# A minibinder for the helical face of an ArpU regulator

A tyrosine near the C-terminus marks one end of the binding site on this ArpU family transcriptional regulator from Lactobacillaceae. Beside it runs a helix that mixes hydrophobic and polar side chains, and an 88-residue minibinder lies against both. All the structures and binding effects described here are predicted by computation, not measured.

Target: MGVLFKTKPVDKVKTGANVRAFFKNDVQELQAMAGRKLTGFITSPNLTKTGSSNHAINGIESCYLEAVNADQELETIAAAINTCSEKTKKIIIMRCIEERPHRQMEEYFCLSRSQYGLYQQKALCEFAENYARYGRELRVFAEN

Starting binder: GVDDYKNESLAAVKKLLKDLPDIQKQVSDKVNELFADIKKQLPKGFNPYDYSMKFKKYLKKVLPDHPKIAADLLIAFWKQLKKVVASQ

Predicted structure:
């Protein structure tokens, strides 16, 4: 019974859907804009470099600000992932970034389909909570 | 504290826009405005990414012909925003 704490409870299903859509769509766009992969920020963050990305290959100098902004958001996403528990970090990387199929995740964690689904939903919500501190609000709050 | 981080951002503005004094003044005024707003939000907490986006939008407006200078200004501003966050 997770809805009885003093903070507003999170709608886990809708929050999880928002997080999955974010990694599928927004993160892909951010990586394209920055010319860098999110995985590079997770393992070897580079907080001071801009303009060295592939966006300059298109010859449009007006993209520098968008690349810097995308770089900054990728940094906050990586920080949120690195703050998560080890289980959540593995789920985000393997399921959301590497896009491993659900069955591979079940095998990796030695869980049934339904048990893994609960683990995944918990992980997606943990990421959303951590990311809300410095980035976008992906949580949906249950209002009755 | 926060005024130190603001002053570091202003120093970067003065350095990077030394050859563009009218724009330098405009950008300095914007930095002062944003840090004043940040100081009002600090008791409740502020989202540094939102302020970085506000500054980016402003830099696109006033520095359309100098995108590399605008990018360097945004980097310098972001660096100070992270320090404000870390000091909370």
């Amino acid at each position: 019974m997770g809805v009885l704490f003093k903070t507003k409870p999170v709608d886990k299903v809708k929050t999880g859907a928002n997080v999955r859509a974010f990694f599928k769509n927004d993160v892909q766009e951010l990586q394209a804009m920055a010319g860098r992969k999110l995985t590079g920020f997770i393992t070897s963050p580079n907080l001071t470099k801009t303009g060295s990305s592939n966006h300059a290959i298109n010859g449009i100098e007006s993209c520098y600000l968008e690349a810097v902004n995308a770089d900054q958001e990728l940094e906050t996403i990586a920080a949120a992932i690195n703050t998560c528990s080890e289980k959540t970090k593995k789920i985000i990387i393997m399921r959301c970034i590497e896009e491993r199929p659900h069955r591979q995740m079940e095998e990796y964690f030695c869980l049934s389909r339904s048990q893994y689904g609960l683990y995944q939903q918990k992980a997606l919500c943990e990421f959303a909570e951590n990311y809300a501190r410095y980035g976008r609000e992906l949580r949906v709050f249950a209002e009755n | 504290g926060v005024d130190d981080y603001k002053n570091e951002s202003l120093a970067a503005v003065k350095k990077l826009l030394k050859d563009l004094p009218d724009i330098q003044k405009q950008v300095s005024d914007k930095v002062n405005e944003l840090f004043a707003d940040i100081k009002k939000q600090l008791p409740k907490g502020f989202n540094p990414y939102d302020y970085s986006m506000k500054f980016k939008k402003y830099l696109k407006k006033v520095l359309p012909d100098h995108p590399k200078i605008a990018a360097d200004l945004l980097i310098a501003f972001w660096k100070q925003l992270k320090k404000v966050v870390a000091s909370q």

That tyrosine is the target's Y134, and the neighbouring helix presents Y64, L65, E66, V68, N69, Q72 and E73. The binder meets them with helices 3 and 4. Each candidate makes changes to the baseline, the best binder so far.

## The loop before helix 3 and the face of helix 4

The first candidate, F46→M, scores above the starting binder and becomes the baseline. Neither side chain at this loop position makes steady contact with the target, so the contacts do not explain the gain.

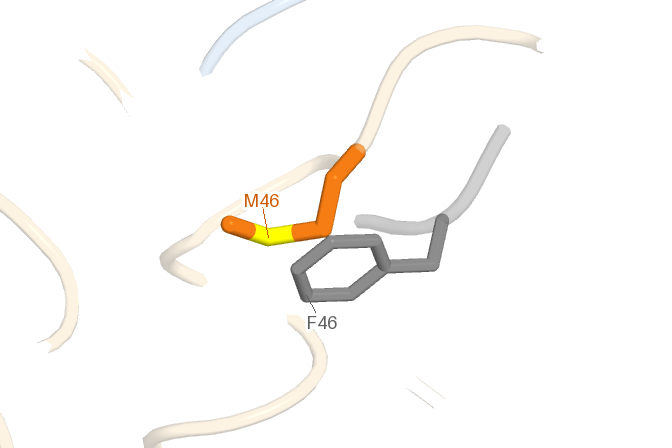
F46→M has no target residue near enough to draw; close-ups show old side chains in gray, new ones in orange and target residues in blue. Dashes in these pictures mark polar contacts in a single prediction; a bond that most other predictions lack is treated as absent in the text.

With K60→Y + L74→V + I75→L, the modelled interface deteriorates sharply, and no reliable binding mode remains. In the baseline, K60 pairs with the target's E66, while L74 and I75 cover its L65 and V68 between them. Losing a charge and reshaping that hydrophobic contact could both matter.

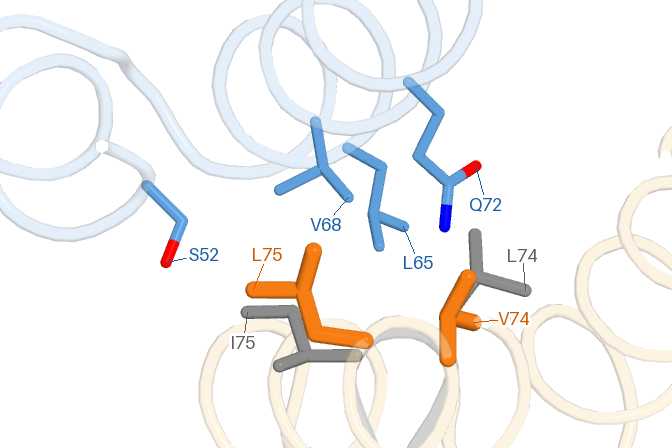
L74→V and I75→L, with target residues S52, L65, V68 and Q72.

K68→V + A71→R + I75→Y scores far below the baseline and cannot be placed with confidence. The original residues lie against the target's Y64 and V68. Arginine and tyrosine may be too bulky here, though no change is tested separately.

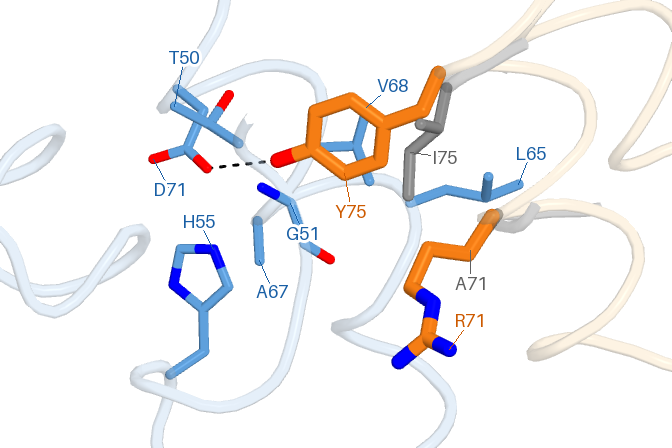
A71→R and I75→Y, with target residues including L65, A67 and V68.

Predicted affinity is lower for L74→F, which is set aside. The ring keeps leucine's contacts with the target's L65 and V68 and reaches on to N69 and Q72. However, the binder's Y49 and W78 lose hydrogen bonds to the target's E73 and E75, and A70 leaves L65, suggesting that the extra bulk unsettles the surrounding fit.

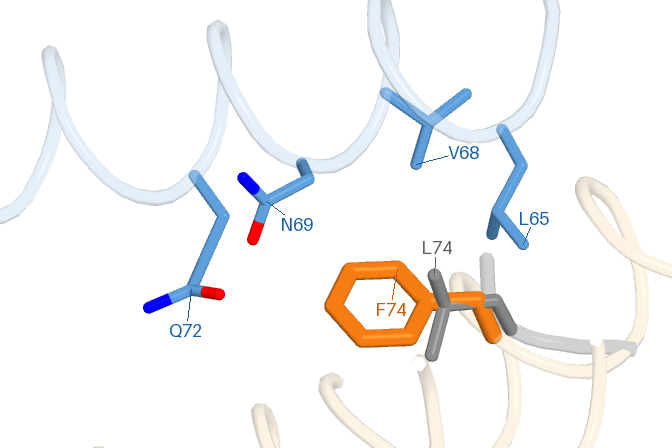
L74→F, with target residues L65, V68, N69 and Q72.

L20→M + S52→K + L74→F is expected to enhance affinity greatly, and all three changes enter the baseline. F74 again spans the target's L65 to Q72. Where serine hydrogen-bonded to the target's Q72, K52 also reaches N69; position 20 has no steady contact before or after.

The binder's W78 and K82 now rest on the target's Y134, and the V85 backbone bonds to R133, although N47 loses its bonds to the target backbone. Since F74 alone is unfavorable, the gain needs one or both of its companions, with K52 the likelier because it touches the target.

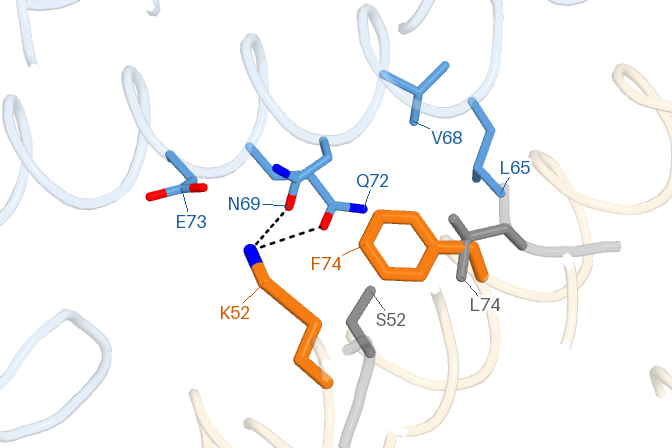
S52→K and L74→F, with target residues L65, V68, N69, Q72 and E73.

## Helix 3 and the middle of the site

Y49→F scores far below this baseline. The binder's tyrosine, on helix 3, hydrogen-bonds to the target's E73 and R136 while lying against them and G135. Phenylalanine lacks only the hydroxyl, yet the complex becomes uncertain, which points to those hydrogen bonds as important.

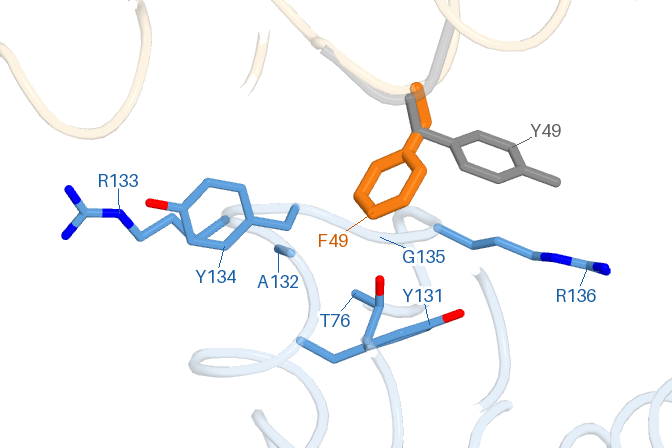
Y49→F, laid onto the baseline pose, with target residues including Y134, G135 and R136.

For Y49→R, too, predicted affinity is much lower, and no dependable pose emerges. Arginine could in principle pair with the target's E73, but it brings positive charge near R136 and gives up the ring. The position seems to need both tyrosine's shape and its hydroxyl.

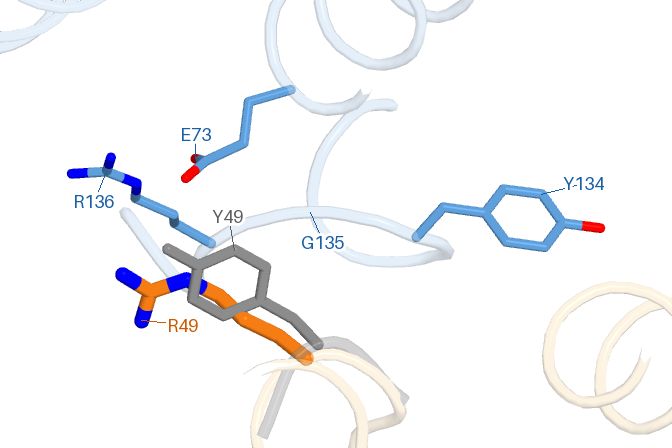
Y49→R, laid onto the baseline pose, with target residues E73, Y134, G135 and R136.

L59→F is expected to reduce affinity severely. The leucine only grazes the target's L65, which hardly explains why the variant finds no convincing placement. A larger ring might disturb the packing of the binder's own helices.

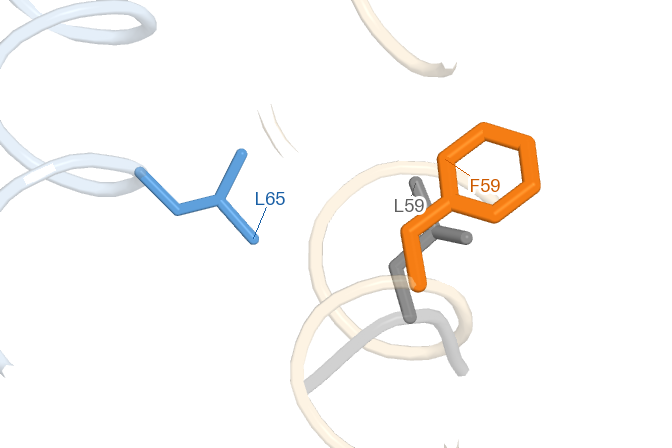
L59→F, laid onto the baseline pose, with the target's L65.

The candidate K56→E + A71→V + F74→N scores far below the baseline, with its docking unresolved. It reverses the charge facing the target's E66, enlarges the alanine against Y64 and V68, and replaces the central ring with a small polar group. Any of these could be responsible.

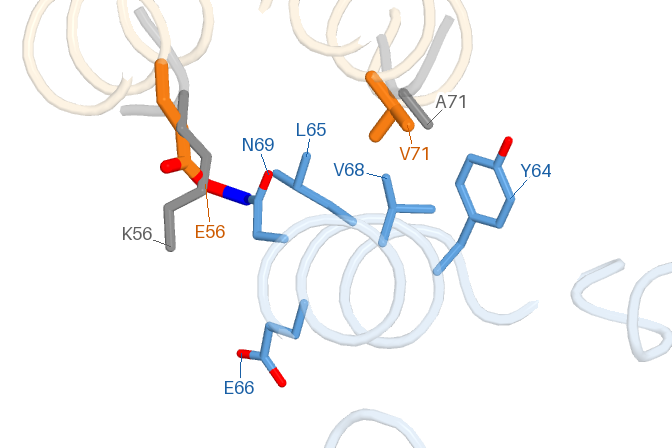
K56→E and A71→V, with target residues Y64, L65, E66, V68 and N69.

With F74→A alone, the modelled interface deteriorates drastically and loses its defined pose. A methyl group cannot cover the target's L65, V68, N69 and Q72 as the ring does. Phenylalanine is a liability when first tried, but this baseline appears to depend on bulk here.

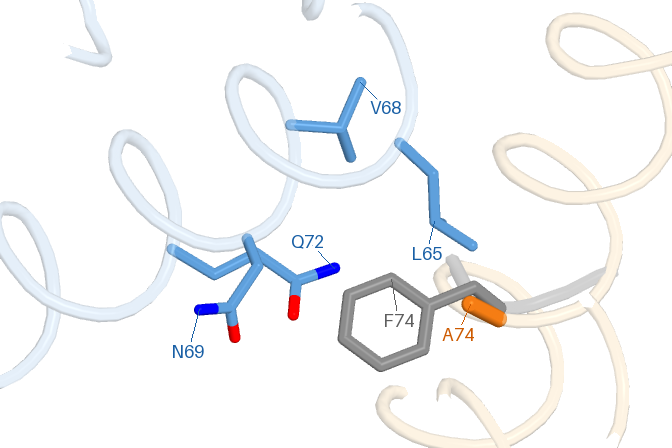
F74→A, laid onto the baseline pose, with target residues L65, V68, N69 and Q72.

## The rim and its polar contacts

The modelled interface improves with P48→A, and the change is kept. Proline at the start of helix 3 brushes the target's R133 and Y134, and alanine brushes only R133. Elsewhere, the binder's N47 regains its hydrogen bond to the backbone of target G135, and P67 settles against target Y64. Removing proline's constraint may let the preceding loop sit better.

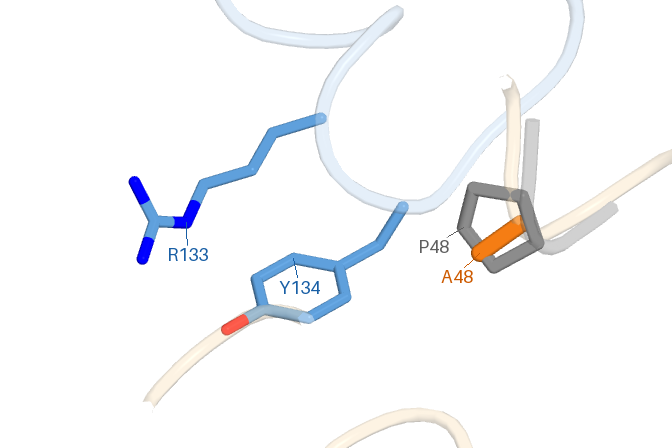
P48→A, with target residues R133 and Y134.

Predicted affinity is far lower for K52→Q + K56→R + A70→M, which has no trustworthy pose. The baseline lysines bond to the target's Q72 and E66, respectively, and A70 only just meets L65. Arginine preserves the charge at 56, so its shape, the shorter neutral glutamine or crowding by methionine may be at fault.

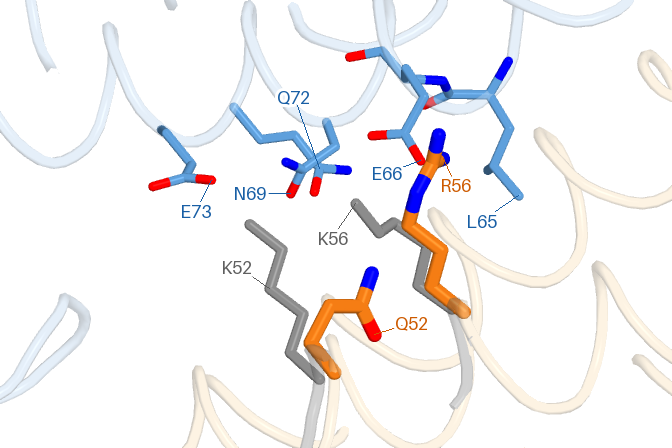
K52→Q and K56→R, laid onto the baseline pose, with target residues L65, E66, N69, Q72 and E73.

K82→R scores about level with the baseline and is not adopted. Both long, positive side chains lie against the target's Y134, and they seem to serve equally well.

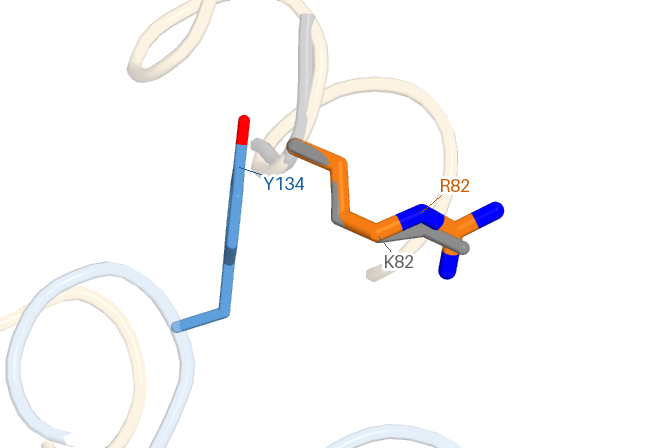
K82→R, with the target's Y134.

N47→E + K52→H + M53→Y is expected to reduce affinity heavily, and the binder's placement becomes doubtful. Glutamate cannot donate hydrogen bonds to the backbone of target A132 and G135 as asparagine can, and it brings negative charge near E137. Histidine has less reach toward the target's Q72, and tyrosine adds bulk where methionine skims N69. Their effects cannot be separated.

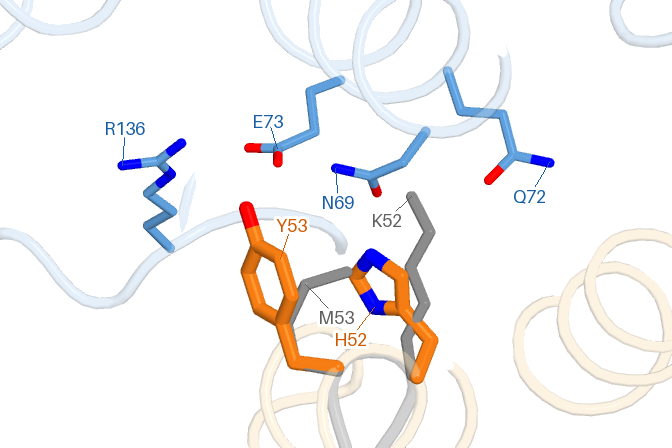
K52→H and M53→Y, laid onto the baseline pose, with target residues N69, Q72, E73 and R136.

Under K56→A + L59→Y + A86→R, the modelled interface deteriorates so far that no pose is credible. Alanine gives up the salt bridge to the target's E66 and most of the bulk facing L65 and N69, while A86, at the fringe of target R133, becomes a like charge. The earlier result with L59→F makes the ring at 59 a suspect as well.

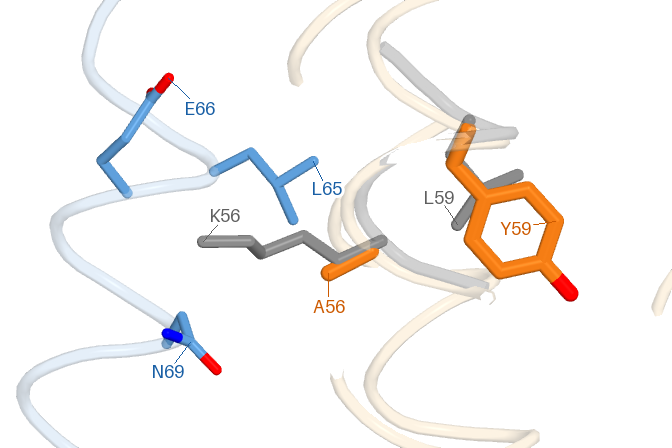
K56→A and L59→Y, with target residues L65, E66 and N69.

Predicted affinity is essentially unchanged by K68→R, so lysine stays. Either residue rests on the target's Y64, much like the pair tried against Y134.

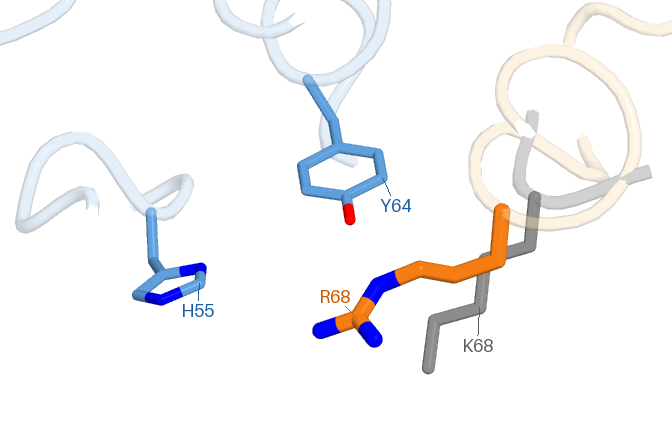
K68→R, with target residues H55 and Y64.

M20→K + N47→R + K56→L scores roughly the same as the baseline and is not carried forward. R47 keeps the bonds to the backbone of target A132 and G135 and adds a salt bridge to E137. L56 still covers the target's L65 and N69 but cannot pair with E66, and the binder's K52 loses its hold on Q72. Position 20 remains out of contact. Gains and losses may cancel, and the salt bridge from 56 is evidently dispensable in this combination.

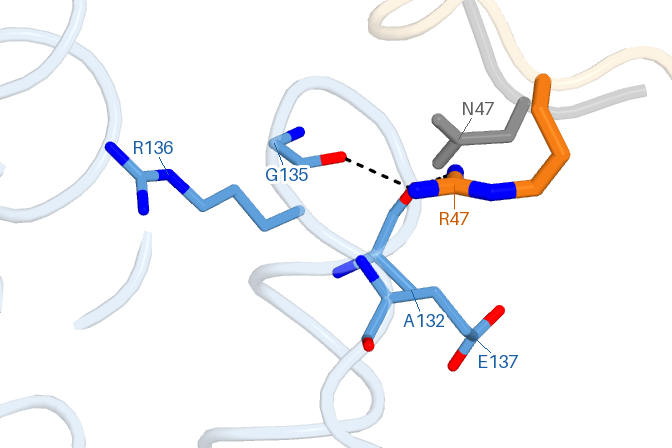
N47→R, with target residues A132, G135, R136 and E137.

Y49→E + W78→F + A86→Y scores far below the baseline, leaving no well-defined complex. Glutamate puts negative charge beside the target's E73, phenylalanine offers less surface than tryptophan to Q72 and Y134, and tyrosine adds bulk near R133. Judging by the single changes at 49, losing that tyrosine could be enough.

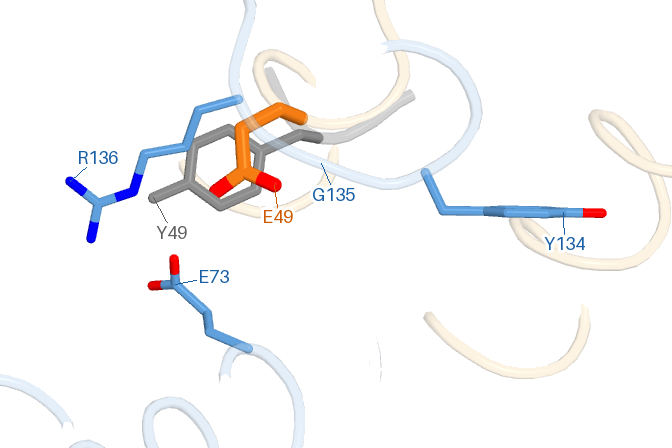
Y49→E, laid onto the baseline pose, with target residues E73, Y134, G135 and R136.

## What the target asks of a binder

The best design carries L20→M + F46→M + P48→A + S52→K + L74→F. It scores far above the start, and its interface is predicted with confidence.

Final binder: GVDDYKNESLAAVKKLLKDMPDIQKQVSDKVNELFADIKKQLPKGMNAYDYKMKFKKYLKKVLPDHPKIAADLFIAFWKQLKKVVASQ

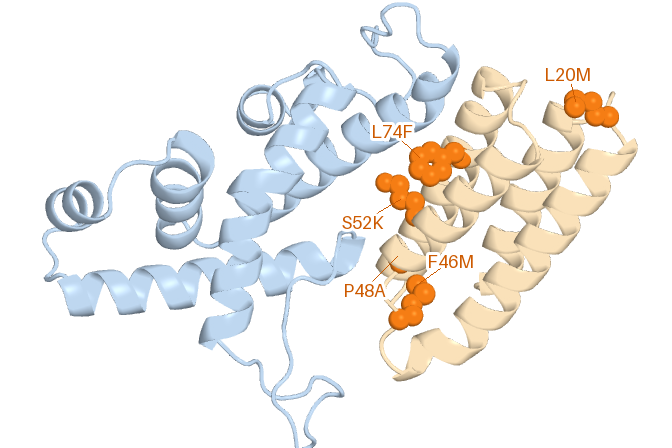
The final complex, with the target in pale blue, the binder in pale orange and side chains that differ from the start as orange spheres.

The predictions favor tyrosine at binder position 49, hydrogen-bonded to the target's E73 and R136, and a large hydrophobic side chain at 74 over the target's L65 and V68. Phenylalanine pays off there in the company of K52 and M20. The binder's A71 and I75 extend this hydrophobic contact, while W78 and V85 meet the target's Y134, although none of the four is tested alone.

Around the rim, the models accept lysine or arginine at 68 and 82, against the target's tyrosines, and prefer alanine to proline at 48 and methionine to phenylalanine at 46. A hydrogen-bond donor at 47 suits the target backbone at A132 and G135. Lysines at 56 and 60 complement the target's E66, though leucine is tolerated at 56 in a candidate that also carries R47.

The predictions argue most clearly against replacing Y49, cutting back F74 or putting a ring at 59. Acidic residues facing the target's glutamates and extra bulk at 70, 71 or 86 also look unwise, but that evidence comes only from combined changes.